The target was a DUF4315 domain-containing protein from Eubacteriales, or possibly one domain of it. The binding site lay on its helices, where charged and polar side chains mingled with hydrophobic ones. The binder was a 122-residue nanobody.

Target sequence: MQRITHRENGAITVTDAAQAAEKLARFEDLCEQLEAQQEQIGAQLAALRAAGKEKTARFRELMGQKLVNASTIGLLKGSGLL

Starting nanobody: QVQLQESGGGLVQAGGSLRLSCAASGTILGLNDSGWYRQAPGKERELVASITSLGDIKYADSVKGRFTISRDNAKNTVYLQMNSLKPEDTAVYYCAVVLPPTRSRPSGKDYWGQGTQVTVSS

Folding the sequences together gives this model.
């Protein structure tokens, strides 16, 4: 990971403020996309359950993807980044 | 920024196989829609295969049963396995990624690779 923030005597500085803002904006976009994907997966799982398709490979794949995303979101929230 | 690097093109005899790869950086393919397009000389660019962020796949009728799109989210790479190649498959193949709208980018954005040449000899 390339470091763009620096700590000195308890203060945090950045070398390039525009670069830092761009990186933060990309991080926030990623988090929005991740949460949106979780909603989409939830809707698709509900539809598959209603159609009696819970024992399909597609259902398992979506459950797995939802679990991975939930773990990522949980890490970010537990770290205070979300 | 988003960058897409295609590889795996080349010259192959009819009936042969090729596997195209598109490695992405600056975006996560598992959160976005992506796919493969092709353009033969003097023709319009056409969709070959697409895969949504949730894994839903579509193929052009002309390639169904012969081509397979897949995505490896750990490698951030989308693939096109091309089997039973025909001279009519000769084209430049492009990888594309569609970024959905966000609060900072309300219109969304499409990104394209440079293209890789596929030539199928008879």
């Amino acid at each position: 990971m390339q470091r763009i923030t620096h700590r000195e005597n308890g203060a945090i500085t950045v070398t390039d403020a525009a670069q830092a803002a761009e990186k933060l904006a990309r991080f926030e976009d990623l988090c929005e996309q991740l949460e949106a994907q979780q909603e989409q997966i939830g809707a698709q799982l509900a539809a598959l359950r209603a159609a009696g398709k819970e024992k399909t490979a597609r259902f398992r794949e979506l459950m797995g993807q939802k679990l991975v995303n939930a773990s990522t979101i949980g890490l970010l929230k537990g770290s205070g980044l979300l | 920024q988003v960058q897409l690097q295609e590889s795996g093109g080349g010259l192959v005899q009819a009936g042969g196989s090729l596997r195209l790869s598109c490695a992405a950086s600056g975006t996560i393919l598992g959160l976005n829609d992506s796919g493969w397009y092709r353009q033969a000389p003097g023709k319009e660019r056409e969709l070959v295969a697409s895969i949504t962020s949730l894994g839903d796949i579509k193929y052009a009728d002309s390639v169904k049963g012969r081509f397979t799109i897949s995505r490896d989210n750990a490698k951030n790479t989308v693939y096109l396995q091309m089997n039973s190649l025909k001279p009519e498959d000769t084209a430049v193949y492009y990888c594309a990624v569609v970024l959905p709208p966000t609060r900072s980018r309300p219109s969304g954005k499409d990104y394209w690779g440079q293209g890789t040449q596929v030539t199928v000899s008879s």

Residues are numbered sequentially along each chain, without an antibody numbering scheme. All structures and effects on binding were computed, and none was tested by experiment. Each variant was made from the incumbent, the best design up to that point, and compared with it. Every mutation was in the nanobody.

The first variant had tyrosine in place of Gly26 in CDR1, with arginine in place of Leu99 and threonine in place of Pro100 in CDR3. It was a predicted improvement on the starting design and became the incumbent. Tyr26 rested against the target's Arg26, where glycine had made a backbone hydrogen bond. Arg99, unlike leucine, reached the target, forming a salt bridge with its Asp29, while position 100 remained peripheral. The binder's Thr102 shifted from the target's Asp29 to Glu32 and Gln33, and the binder's Ser104 also let go of Asp29. This variant alone could not apportion the credit.

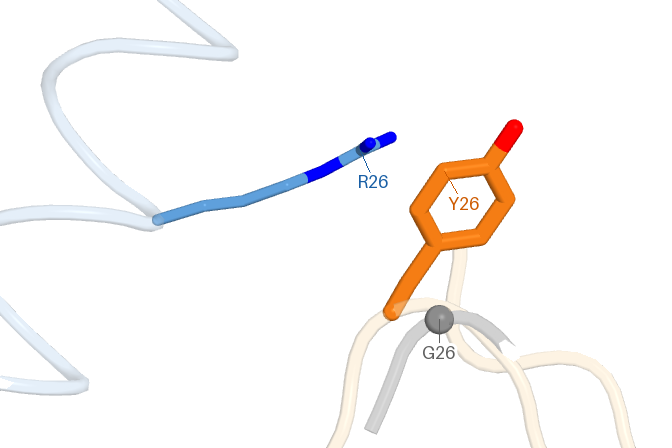
Tyrosine in place of Gly26 beside the target's Arg26, with the old side chain gray, the new one orange and target residues blue. In every panel, a dashed line is a polar contact in that particular model; a bond that most other predictions lack is treated as absent in the text.

With lysine in place of Arg105 and valine in place of Asp110, both in CDR3, the predicted effect on affinity was beneficial, and both were carried forward. Lysine preserved the salt bridge to the target's Asp29, and position 110 made no lasting contact before or after. Removing a negative charge may have suited this acidic stretch of the target, but the contacts did not explain the gain.

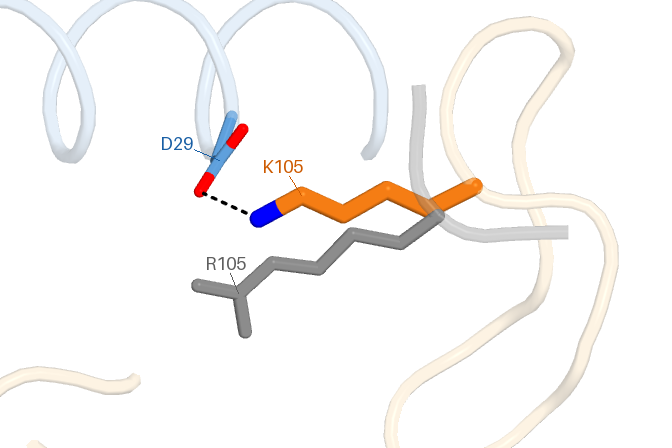
Lysine in place of Arg105, with the target's Asp29.

Aspartate in place of Tyr26 appeared inconsequential for predicted binding, so tyrosine stayed. Aspartate still lay against the target's Arg26 and added a salt bridge to it, while the backbone of the binder's Ser104 gained a hydrogen bond to the target's Glu32. An exposed ion pair often barely repays the cost of shedding water, which might explain the even trade.

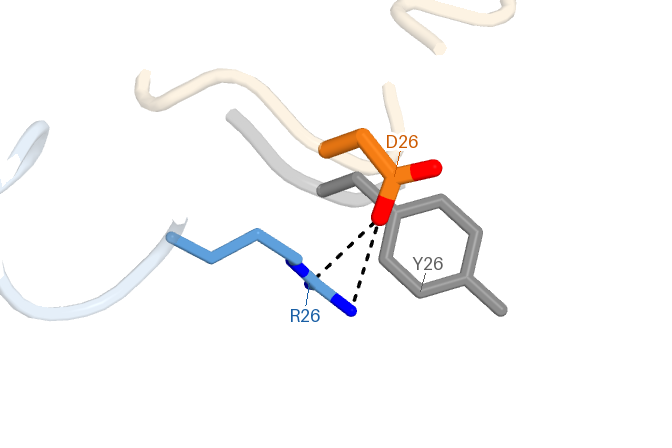
Aspartate in place of Tyr26, with the target's Arg26.

Introducing asparagine in place of Ile28, in CDR1, was expected to raise binding, and this variant became the incumbent. Isoleucine had leaned on the target's Leu30, whereas asparagine made no persistent contact. The backbone bond from the binder's Ser104 to the target's Glu32 appeared again, but it had brought no net gain in the previous variant. The contacts therefore left the improvement unexplained.

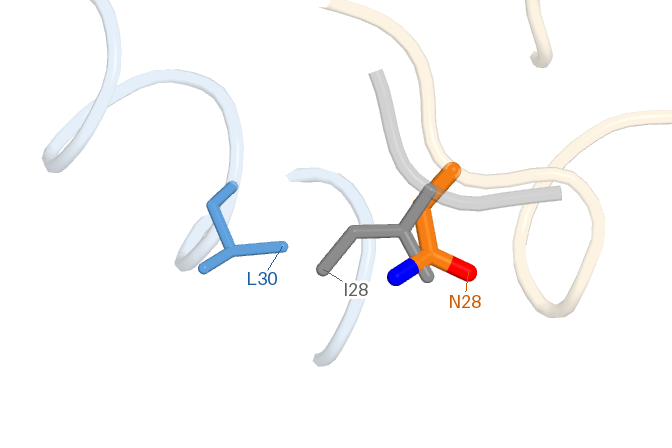
Asparagine in place of Ile28, with the target's Leu30.

According to the model, asparagine in place of Arg99 together with leucine in place of Thr102 probably impaired recognition severely. Arg99 by now only grazed the target's Gln33, and asparagine lost even that. Leu102 lay against the target's Asp29, Glu32 and Gln33 but could not reproduce threonine's hydrogen bond to Glu32. The binder's Leu54 also lost touch with the target's Leu62. A hydrocarbon among carboxylates was a plausible liability, though either mutation could have contributed.

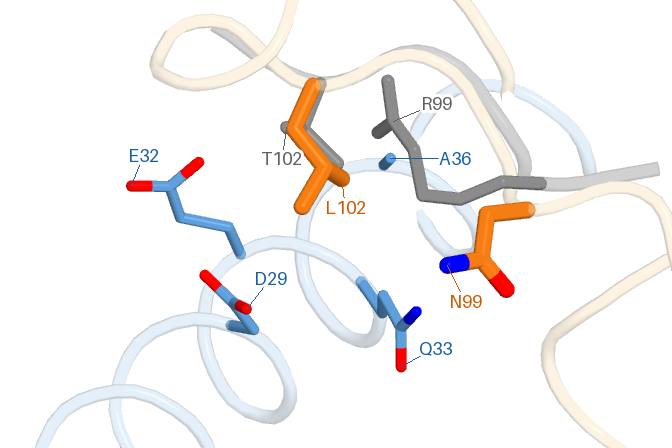
Leucine in place of Thr102 and asparagine in place of Arg99, with the target's Asp29, Glu32, Gln33 and Ala36.

The variant with phenylalanine in place of Leu31, in CDR1, and serine in place of Thr102 was predicted to bind less well and was dropped. The ring kept leucine's contacts with the target's Gln33, Leu34 and Gln37 and also reached Leu30. Serine retained the hydrogen bond to the target's Glu32 but, lacking a methyl group, lost threonine's close fit against Glu32 and Gln33. Hydrogen bonds from the binder's Ser53 to the target's Gln37, and from the Ser104 backbone to Glu32, also disappeared. Neither mutation could be singled out.

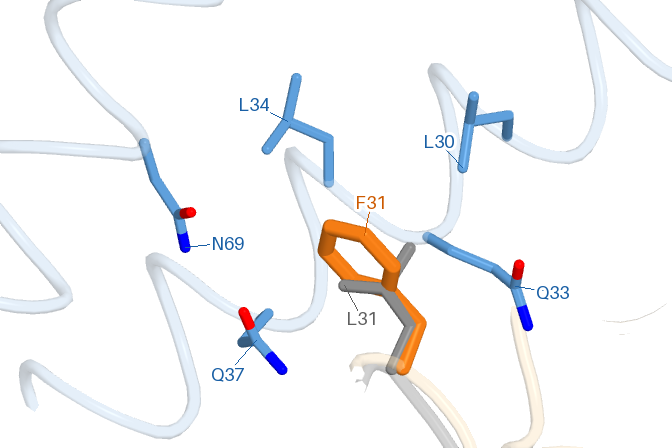
Phenylalanine in place of Leu31, with the target's Leu30, Gln33, Leu34, Gln37 and Asn69.

Glycine in place of Tyr26 was a predicted regression from the incumbent. Without a side chain, the position only brushed the target's Arg26. This reversion isolated one of the first variant's mutations and supported keeping tyrosine. Since aspartate had served about equally well, engagement of the arginine seemed to matter more than an aromatic ring.

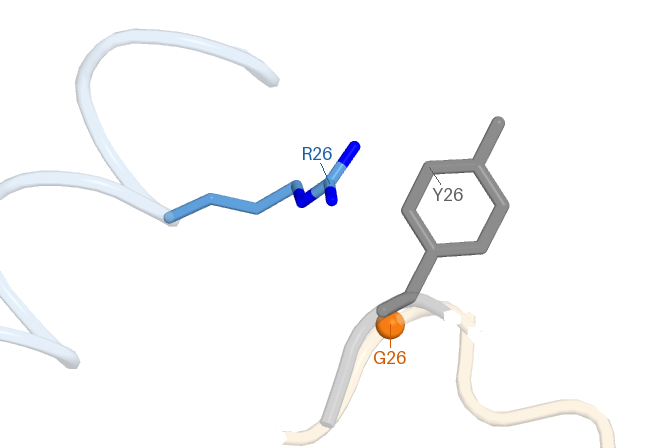
Glycine in place of Tyr26, with the target's Arg26.

For valine in place of Thr102, the computed effect on affinity was detrimental. Valine has nearly the shape of threonine, with a methyl where the hydroxyl would be. It kept the fit against the target's Glu32 and Gln33 but lost the hydrogen bond to Glu32, as did the backbone of the binder's Ser104. Shape alone was apparently insufficient.

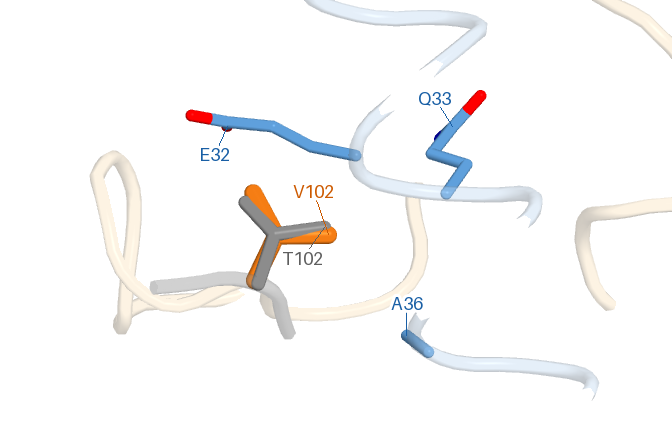
Valine in place of Thr102, with the target's Glu32, Gln33 and Ala36.

Proline in place of Leu54, in CDR2, appeared highly detrimental to modeled binding. Leucine had nestled among the target's Gln37, Gln40, Ile41 and Leu62, while the compact proline ring lay only against Gln44. The backbone hydrogen bond to the target's Arg58 survived, and the binder's Asp56 gained one to Gln44. These evidently could not replace the lost hydrophobic contact, and proline may also have constrained the loop.

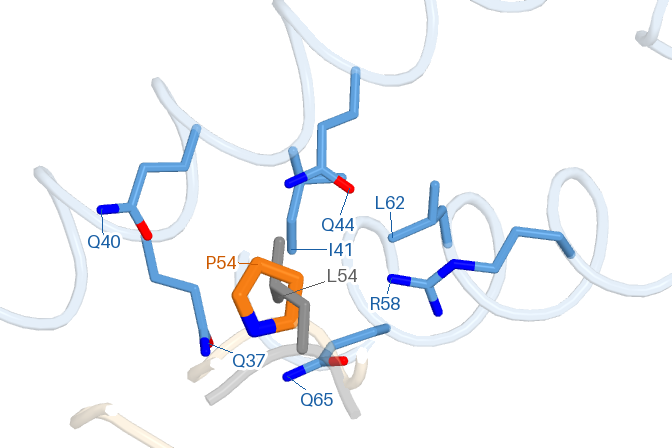
Proline in place of Leu54, with the target's Gln37, Gln40, Ile41, Gln44, Arg58, Leu62 and Gln65.

Introducing leucine in place of Tyr26 and lysine in place of Leu54 was expected to lower binding sharply. The model found no reliable arrangement of the complex, so new contacts could not be assigned. Lysine would have brought a positive charge near the target's hydrophobic Ile41 and Leu62 and its like-charged Arg58. That was a likely difficulty, although the loss of tyrosine may have added to it.

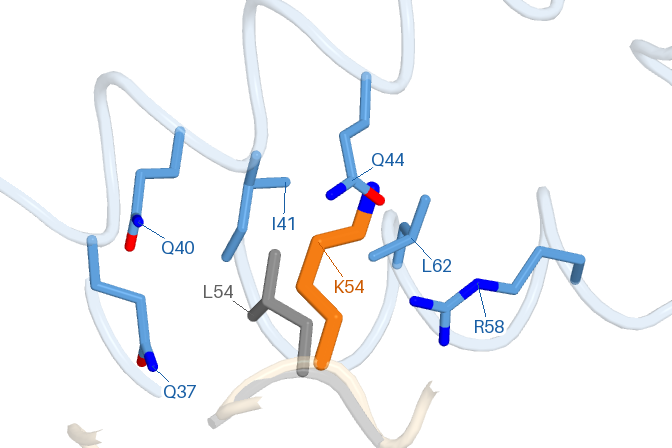
Lysine in place of Leu54, laid onto the earlier design's pose, with the target's Gln37, Gln40, Ile41, Gln44, Arg58 and Leu62.

In the model, serine in place of Asn32 in CDR1, threonine in place of Arg99 and histidine in place of Ser104 probably weakened recognition greatly. The shorter Ser32 lost asparagine's hydrogen bond to the target's Gln33, which Thr99, like arginine, merely skimmed. His104 lay against the target's Glu32 and hydrogen-bonded to it, but without serine's backbone bond. The lost bonds and the lost positive charge were all possible causes.

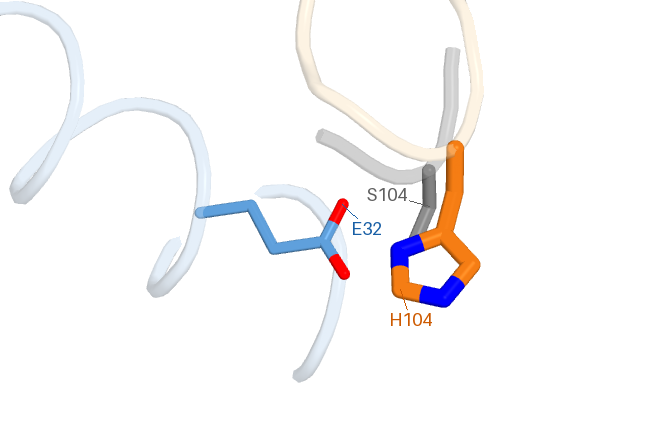
Histidine in place of Ser104, with the target's Glu32.

The variant with asparagine in place of Thr102 was predicted to bind far less well and was discarded. Asparagine made only glancing contact with the target's Asp29 and Glu32, losing both the hydrogen bond and the close fit. Polarity alone was thus no substitute for threonine, whose branched side chain seemed to hold a hydroxyl at the right distance.

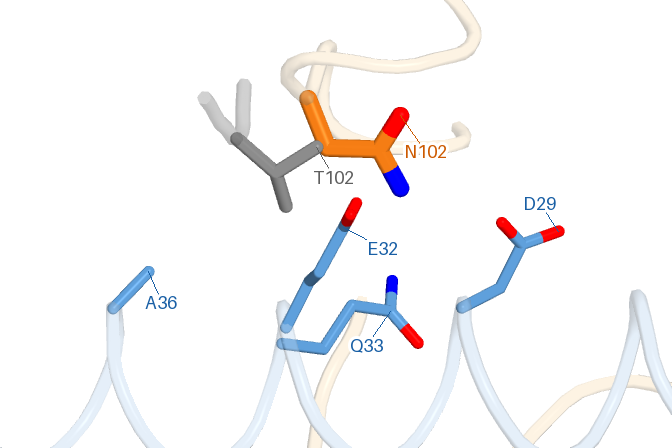
Asparagine in place of Thr102, with the target's Asp29, Glu32, Gln33 and Ala36.

Threonine in place of Leu31 was, by prediction, a step back from the incumbent. It stayed against the target's Gln33 and gained a hydrogen bond there, but no longer reached Leu34 or Gln37. Leucine's broader nonpolar contact was apparently worth more than the new bond.

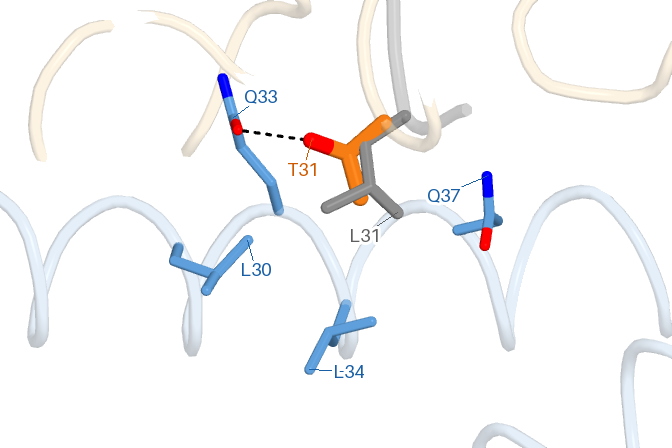
Threonine in place of Leu31, with the target's Leu30, Gln33, Leu34 and Gln37.

With isoleucine in place of Thr102 and tyrosine in place of Ser104, the expected effect on affinity was strongly detrimental. Isoleucine touched the target's Asp29, Glu32 and Gln33 without hydrogen bonding, and Tyr104 kept only the backbone bond to Glu32. The binder's Arg103 gained a backbone bond to that glutamate. Losing both small hydroxyl side chains around the carboxylate probably outweighed this, though their separate shares were unknown.

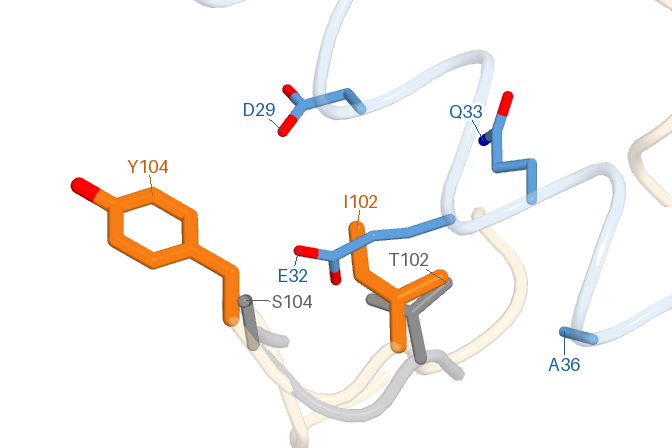
Isoleucine in place of Thr102 and tyrosine in place of Ser104, with the target's Asp29, Glu32, Gln33 and Ala36.

Asparagine in place of Ser53 in CDR2, with tryptophan in place of Pro101 and asparagine in place of Thr102, appeared detrimental to predicted binding. Asn53 extended serine's hydrogen bonding from the target's Gln37 to Gln40. Where proline had grazed the target's Ala36, Trp101 lay against Glu32 and Gln33 and bonded to Glu32, from which Asn102 largely withdrew. The binder's Leu54 moved from the target's Leu62 to Gln44, and both the Ser104 backbone bond and the Lys105 salt bridge were lost. The decline was smaller than with Asn102 alone, suggesting partial compensation by one or both companion mutations.

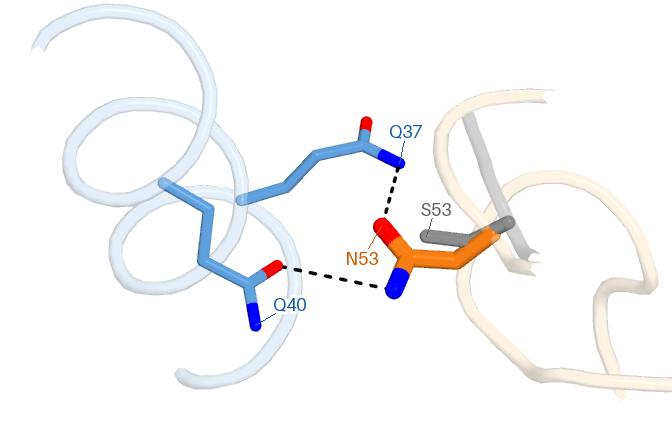
Asparagine in place of Ser53, with the target's Gln37 and Gln40.

Introducing tryptophan in place of Tyr26 and histidine in place of Asn32 was expected to reduce binding greatly. Trp26 still rested on the target's Arg26, and His32 kept the hydrogen bond to Gln33 while pressing against it. The binder's Leu54 gained contact with the target's Gln44, but Ser53 lost its bond to Gln37. The larger rings may have displaced the loops, although these modest changes hardly explained so large a loss.

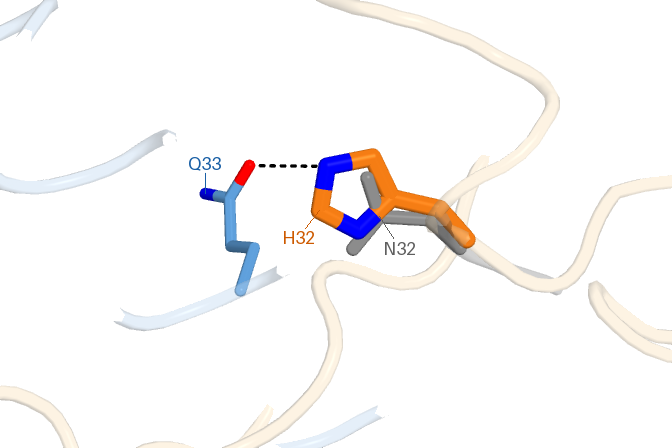
Histidine in place of Asn32, with the target's Gln33.

The best design overall was the fourth variant, carrying Tyr26, Asn28, Arg99, Thr100, Lys105 and Val110. It was predicted to bind far better than the starting nanobody, with moderate confidence in the modeled interface.

Final nanobody: QVQLQESGGGLVQAGGSLRLSCAASYTNLGLNDSGWYRQAPGKERELVASITSLGDIKYADSVKGRFTISRDNAKNTVYLQMNSLKPEDTAVYYCAVVRTPTRSKPSGKVYWGQGTQVTVSS

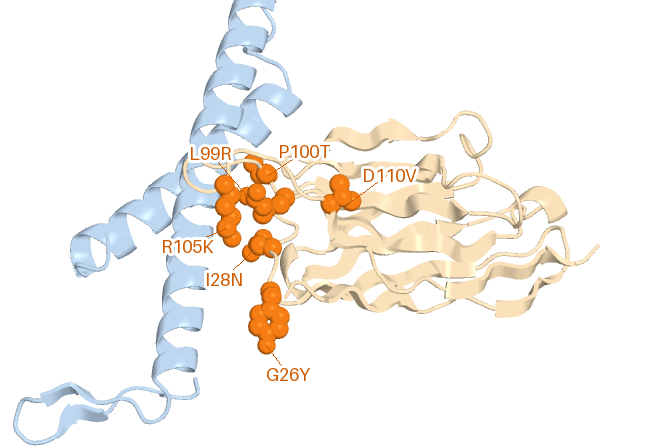
The whole final complex, with the target pale blue, the binder pale orange and the side chains that differ from the start as orange spheres.

For this target, the predictions favored leucine at binder positions 31 and 54, reaching the target's Leu34 and its Ile41 and Leu62, respectively. At position 102 they favored threonine, combining a close fit with a hydrogen bond to the target's Glu32. Position 26 did best with tyrosine or aspartate engaging the target's Arg26, and position 28 with asparagine over isoleucine. Less directly supported were the binder's Asn32, Ser53 and Ser104, which bonded to the target's Gln33, Gln37 and Glu32, and the salt bridges from its Asp56 and Lys105 to the target's Arg58 and Asp29. The predictions argued against shortening either leucine, replacing Thr102 or leaving position 26 without a side chain, and they gave no reason to expect that an extra bond or a larger ring would by itself improve binding.